The target is the transcriptional regulator MraZ from a Nitrospinota bacterium. Its site spans helices, strands and a short loop, mixing hydrophobic and charged side chains. The binder is an antibody Fv, and all structures and binding effects here come from computation, not experiment.

Target sequence: MLFGSYPASIDEKGRVHIPSVLAKQVGDNETVMVADWGQCIAAFPPASFEEMGKRLHEQSRSKEHRERVHRIVSSFYPSTIKGGKLLIPQDLRAKKKLNKTVNVVGMLEHIEIWSHDDWRKKDSERGVRDIRDDLNELGIL

Starting antibody: VH: QVQLKQSDAELVKPGASVKISCKASGYKSYLQPAHWVKQKPEQGLDWIGYIFPALDIAKYNEKFKDKVTLTADKSSSTASMHLNSLTSEDSAVYFCKRQLDDDTYWGQGTTLTVSS VL: DILMTQSHKFMSTSVGDRVSITCKASQDVGYRFAWYQQKPGRSPKVLIYSISYRHTGVPDRFTGSGSGTDFTLTISNVQSEDLTDYFCQQSESLPETFGVGTKLELK

The predicted pose of the binder on its target:
């Protein structure tokens, strides 16, 4: 499972340095599926993406479902982690204004990549960051 | 190195069926759609469809849905296009294509000749 | 289906010139638009993707521009190897569709 938040760099070619702890979990030379994820970019390892595919396949039959599946399929870009670096597709880099400094975040089953500015904004909006409150609200504590 | 190698040229008789293959090397091809394109002389390019192996999804241009069946074998990294009930109108060059890392890769093309 | 129209089947030019090839989509294709080059007997080669981004290895004399429905491929300082076929393509909507092509010839 993928954990933690790590400052990282993105080079002029659009490659993000994936922290070694996360890169080991995904695997070097591995293909990941990259998509626009609202305020960030998500990168799904193969196993996580394949599980999503099984769920999609189990539900197909309606015209509306086929259109939804097409939107989903067309939103993912395959990229390779090479030497601990992941290429972020050009369109997504421009859309998210990724420049030099990013935050790479492990989200259990996928990785998120945030611009520095958006990550700082998200972090400042949390105010009190007491995970004990969150776990209690989820009924885990 | 990403490479797409297609099967050799085919000479077949009308009414026959043929399988054209496209083998990917240098990456895990099952995580991306394999697209197929038909090119006849002076008629440009026609998109046939794609198969997305990881999702077990195939989509077809309506123009080809009764002519073509797309399959993929994840273990061999091979996508295949099956053409049935061949006529002279099916004589063309057929290409596979895939995308990775913002680059598009095309196979070398497979020439199909349907002749009496 | 989205119709991709290249108004000129043939265009004449000279080495060293600037030439512009146009393509019109029958409806908005967003940024899912590409230009391809194809030499005789060869596979198509993508030149420009997402309207204006050069594919890896494409010389900077090739530029793409446009938006919505109107797109242009501009070749500055035309070289002899550029005298071949060019196709536009949309991938916003299935089926993906291509222009019929423009052949660039020596004047």

Heavy-chain residues are marked H: and light-chain residues L:, numbered sequentially along each chain. Residues without a prefix, such as histidine H70, belong to the target. Each round is compared with the current lead, initially the starting antibody.

Round 1. H:D56 in CDR-H2 rests against H57, and L:S50 in CDR-L2 hydrogen-bonds to D91. What does H:D56K/L:S50A do?

Result: By the model, binding becomes less likely. The lysine makes a backbone hydrogen bond with H57, while the alanine merely touches D91. Losing the serine hydroxyl may be the cost, though neither mutation is tested alone.

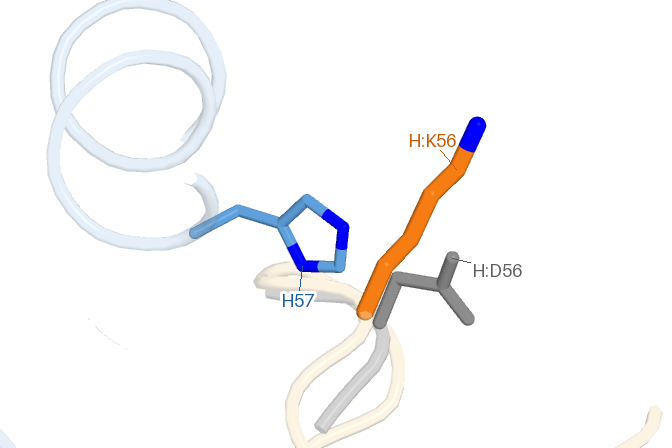
H:D56K beside H57, with the old side chain gray, the new one orange and target residues blue. These views use one predicted model apiece and draw its polar contacts as dashes; the discussion ignores those that don't recur across predictions.

Round 2. H:D101 in CDR-H3 hydrogen-bonds to T80 and the P78 backbone, and touches L87. How does H:D101R fare?

Result: The predicted chance of binding stays about level. Arginine lies against Y77, P89 and L92 and forms a salt bridge with D91, perhaps offsetting the lost hydrogen bonds.

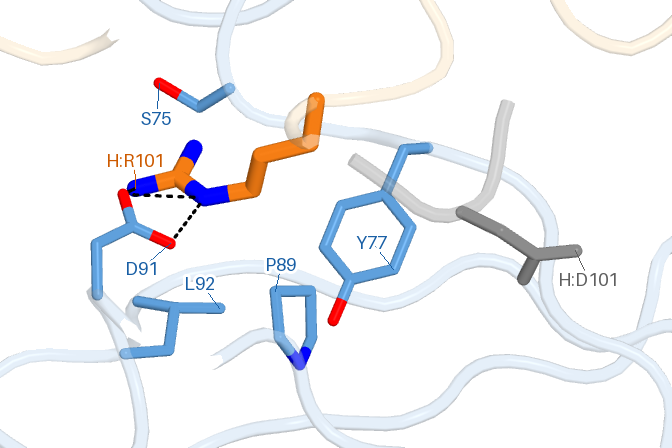
H:D101R near Y77, P89, D91 and L92, with the old binder overlaid on the new pose.

Round 3. H:D101 has those same bonds, and L:R32 in CDR-L1 hydrogen-bonds to the S74 backbone. What follows from H:D101N/L:R32L?

Result: The variant is far less likely to bind, by the model, which cannot place it reliably. Disturbing two polar anchors together may be too much.

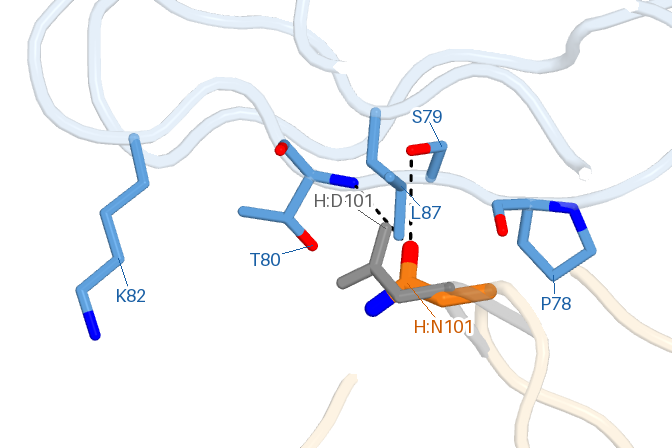
H:D101N with P78, S79, T80 and L87.

Round 4. H:Y50 in CDR-H2 sits against V73. What is the effect of H:Y50K?

Result: The model rates binding less likely. Lysine hydrogen-bonds to S74, but the antibody shifts, parting H:F52 from F49 and breaking the bond from L:S50 to D91. A flexible, charged side chain probably suits V73 less than a ring does.

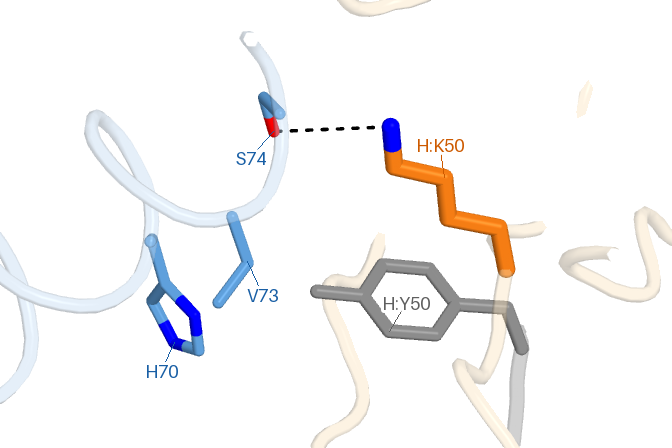
H:Y50K with H70, V73 and S74.

Round 5. L:Y31 in CDR-L1 has no consistent contact with the target. How does L:Y31F compare?

Result: Binding is about as likely as before, by the model. Phenylalanine makes no lasting contact either, so the hydroxyl seems dispensable.

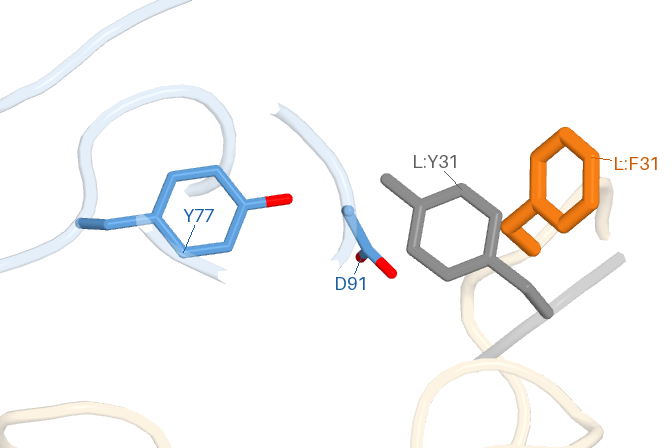
L:Y31F with Y77 and D91.

Round 6. H:Q32 in CDR-H1 touches P78, H:Q99 in CDR-H3 grazes it, and L:Y53 in CDR-L2 lies against Q90. What comes of H:Q32W/H:Q99F/L:Y53T?

Result: The prediction hardly moves. Tryptophan covers T31 and P78, and phenylalanine meets Y77 and P78. Threonine scarcely reaches Q90 and L:S50 loses its bond to D91, so gains and losses may cancel.

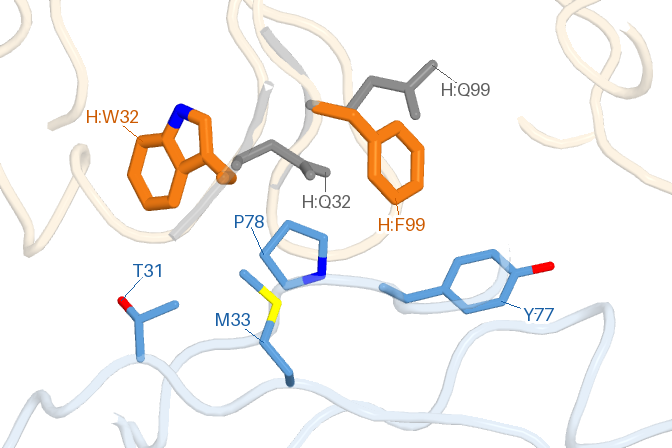
H:Q32W/H:Q99F with T31, M33, Y77 and P78.

Round 7. In CDR-H2, H:F52 contacts F49 and V73, while H:I57 only brushes V69 and V73. What does H:F52L/H:I57L do?

Result: This pair is more likely to bind, by the model, and becomes the current lead. H:L52 keeps F49, and H:L57 settles against V69, H70 and V73. H:Y50 and the H:A58 backbone gain hydrogen bonds to H70, and H:K59 forms a salt bridge with E67. Together, the leucines seem to seat the loop better on this helix.

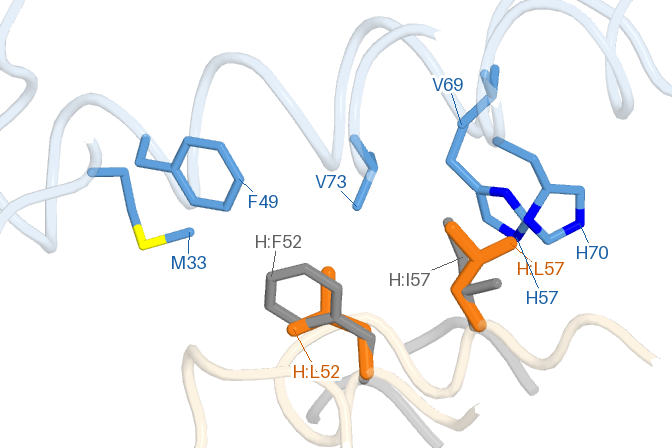
H:F52L/H:I57L with F49, V69, H70 and V73.

Round 8. H:Y50 now hydrogen-bonds to H70, L:Y31 touches D91 and A94, and L:S50 touches Q90 and bonds to D91. How does H:Y50F/L:Y31D/L:S50D fare?

Result: Modelled binding becomes far less likely, and no dependable pose emerges. Two new carboxylates plausibly repel D91, while phenylalanine lacks the hydroxyl that bonded to H70.

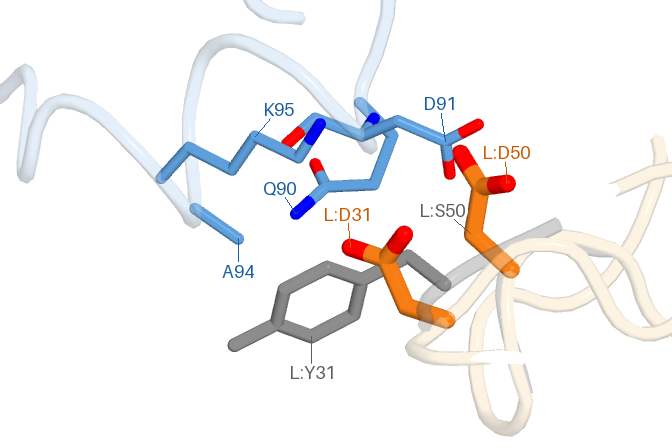
L:Y31D/L:S50D near Q90, D91 and A94, overlaid on the earlier design's pose.

Round 9. H:L31 in CDR-H1 contacts P46 and F49, H:L55 in CDR-H2 contacts G53 and K54, and L:S50 bonds to D91. What follows from H:L31M/H:L55V/L:S50N?

Result: The model finds this variant less likely to bind. Methionine adds T31 and M33, and valine reaches F49 and V73. However, asparagine drops the D91 bond, H:L100 leaves P78 and S79, and H:D101 loses its backbone bond to P78. Loosening CDR-H3 may outweigh the added packing.

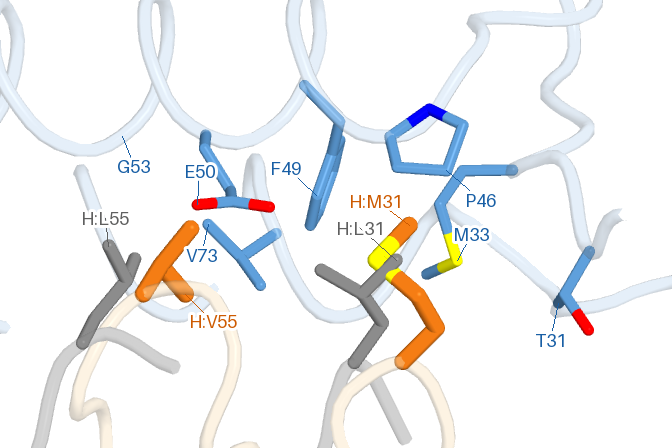
H:L31M/H:L55V with T31, M33, P46, F49, G53 and V73.

Round 10. H:K59 in CDR-H2 pairs with E67, L:R32 hydrogen-bonds to S74 and Y77, and L:Y53 hydrogen-bonds to Q90. What is the effect of H:K59L/L:R32F/L:Y53F?

Result: The computed likelihood of binding is much the same. H:L59 touches R66 and H70, L:F32 skims S74 and S75, and L:F53 covers Q90, D91 and A94. New packing perhaps compensates for the polar bonds.

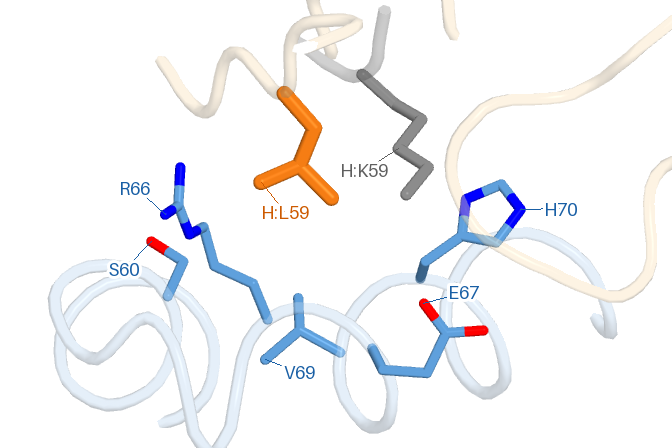
H:K59L with R66, E67 and H70.

Round 11. H:L57 contacts V69, H70 and V73, while H:D102 in CDR-H3 touches L87 and P89 and bonds to the Q90 backbone. How does H:L57M/H:D102P compare?

Result: It is far less likely to bind, by the model. Methionine trades H70 for H57, and proline keeps only L87. The E67 salt bridge and a bond from H:D101 to T80 also disappear, suggesting that both loops are unsettled.

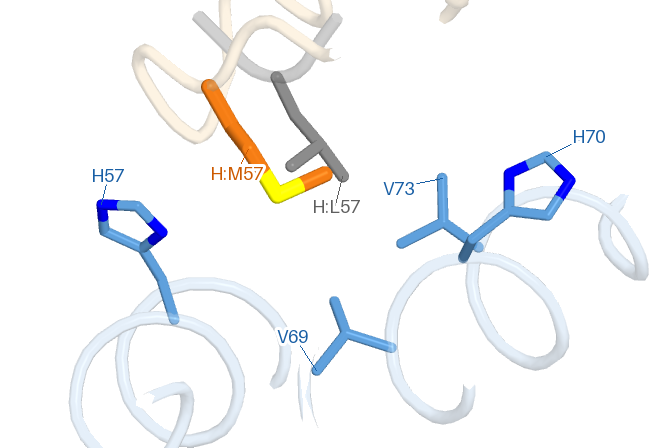
H:L57M with H57, V69, H70 and V73.

Round 12. H:L57 and H:D102 keep those contacts, and L:S50 bonds to D91. What comes of H:L57N/H:D102S/L:S50A?

Result: Predicted binding is far less likely, with no trustworthy placement. Asparagine probably suits the two valines poorly, and the other mutations put hydrogen bonds at risk, but their shares cannot be separated.

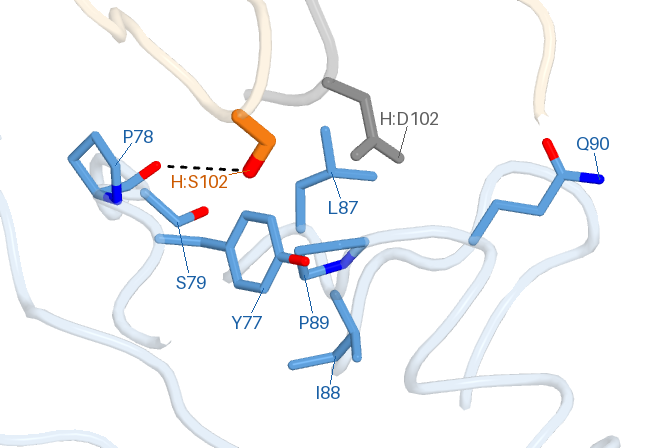
H:D102S with L87, P89 and Q90.

Round 13. H:Q99 grazes Y77 and P78, H:D103 in CDR-H3 makes no regular contact, and L:Y31 touches D91 and A94. What does H:Q99F/H:D103T/L:Y31T do?

Result: By the model, binding is more likely, and all three join the current lead. H:F99 lies against Y77 and P78, L:T31 hydrogen-bonds to D91, and H:T103 stays off the target. Both new contacts may help, although H:Q99F brought no net gain alongside other mutations in round 6.

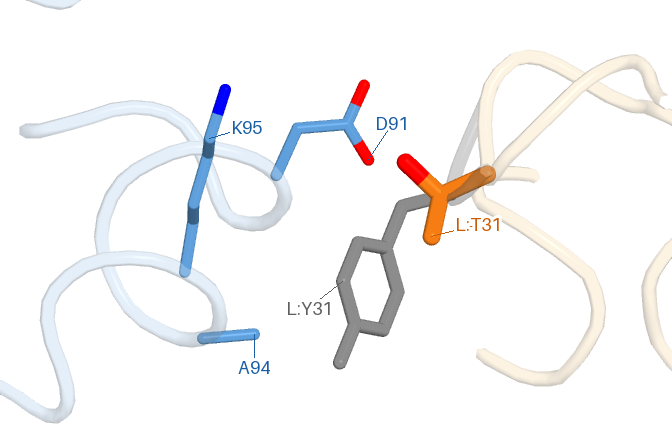
L:Y31T with D91, A94 and K95.

Round 14. H:L55 now touches only G53. How does H:L55W fare?

Result: The variant is more likely to bind, by the model, and becomes the current lead. Tryptophan contacts F49, M52, G53, L56, V69, I72 and V73 and hydrogen-bonds to the F49 backbone, while H:Y30 gains a bond to E50. The large indole apparently fills a hydrophobic pocket between helices that leucine left open.

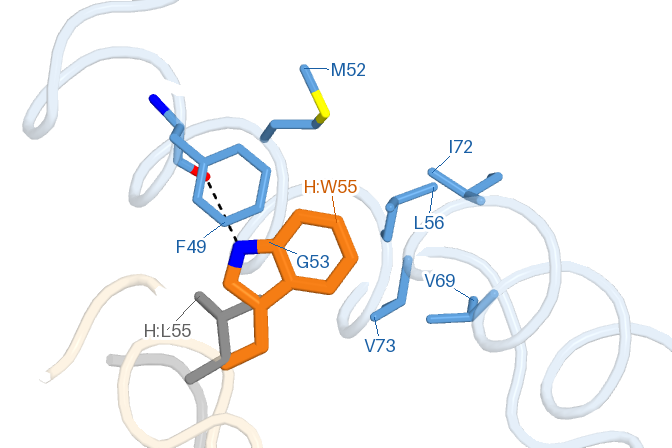
H:L55W with F49, M52, G53, L56, V69, I72 and V73.

Round 15. H:L52 contacts F49 and V73, H:L100 in CDR-H3 contacts P78 and S79, and L:R32 bonds to S74 and Y77. What follows from H:L52E/H:L100K/L:R32P?

Result: The model makes binding far less likely and settles on no clear pose. Charges probably fit badly where the leucines packed, and proline cannot reproduce arginine's hydrogen bonds.

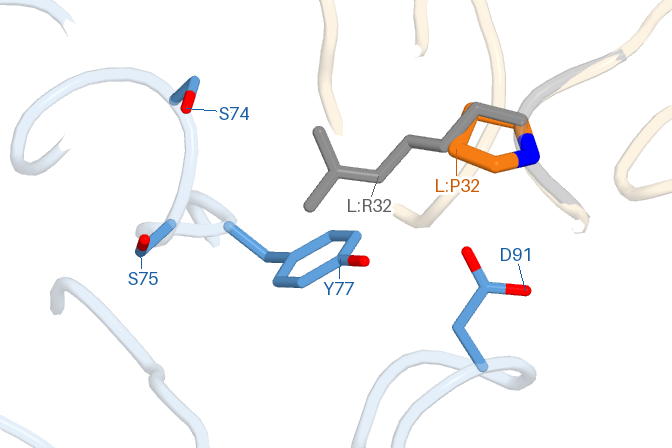
L:R32P near S74, S75 and Y77, overlaid on the earlier design's pose.

The best design is the lead from round 14, carrying H:F52L/H:L55W/H:I57L/H:Q99F/H:D103T/L:Y31T. By the model, it is far more likely to bind than the starting antibody.

Final antibody: VH: QVQLKQSDAELVKPGASVKISCKASGYKSYLQPAHWVKQKPEQGLDWIGYILPAWDLAKYNEKFKDKVTLTADKSSSTASMHLNSLTSEDSAVYFCKRFLDDTTYWGQGTTLTVSS VL: DILMTQSHKFMSTSVGDRVSITCKASQDVGTRFAWYQQKPGRSPKVLIYSISYRHTGVPDRFTGSGSGTDFTLTISNVQSEDLTDYFCQQSESLPETFGVGTKLELK

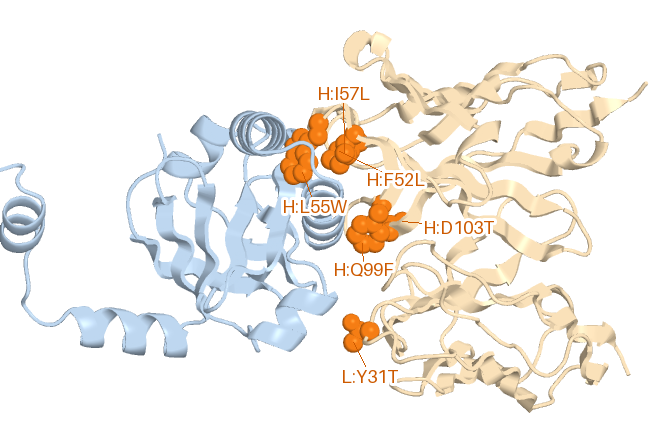
The final complex, with the target pale blue, the binder pale orange and changed side chains as orange spheres.

Against this target, the predictions favor a hydrophobic CDR-H2 on the helices around F49 and V73. Tryptophan at H:55 is the only gain traced to a single mutation. It is flanked by leucines at H:52 and H:57, with tyrosine at H:50 bonding to H70. They also favor a CDR-H3 that packs against Y77, P78 and S79 through H:F99 and H:L100, and hydrogen-bonds to P78, T80 and Q90 through H:D101 and H:D102. Near D91, small hydroxyl side chains at L:31 and L:50 are preferred.

Arginine is tolerated at H:101, as are hydrophobic replacements at H:59, L:32 and L:53 made together. The predictions disfavor lysine at H:50 and, judging from combined mutations, acids beside D91, polar or charged residues at H:52, H:57 and H:100, and giving up the aspartate at H:102.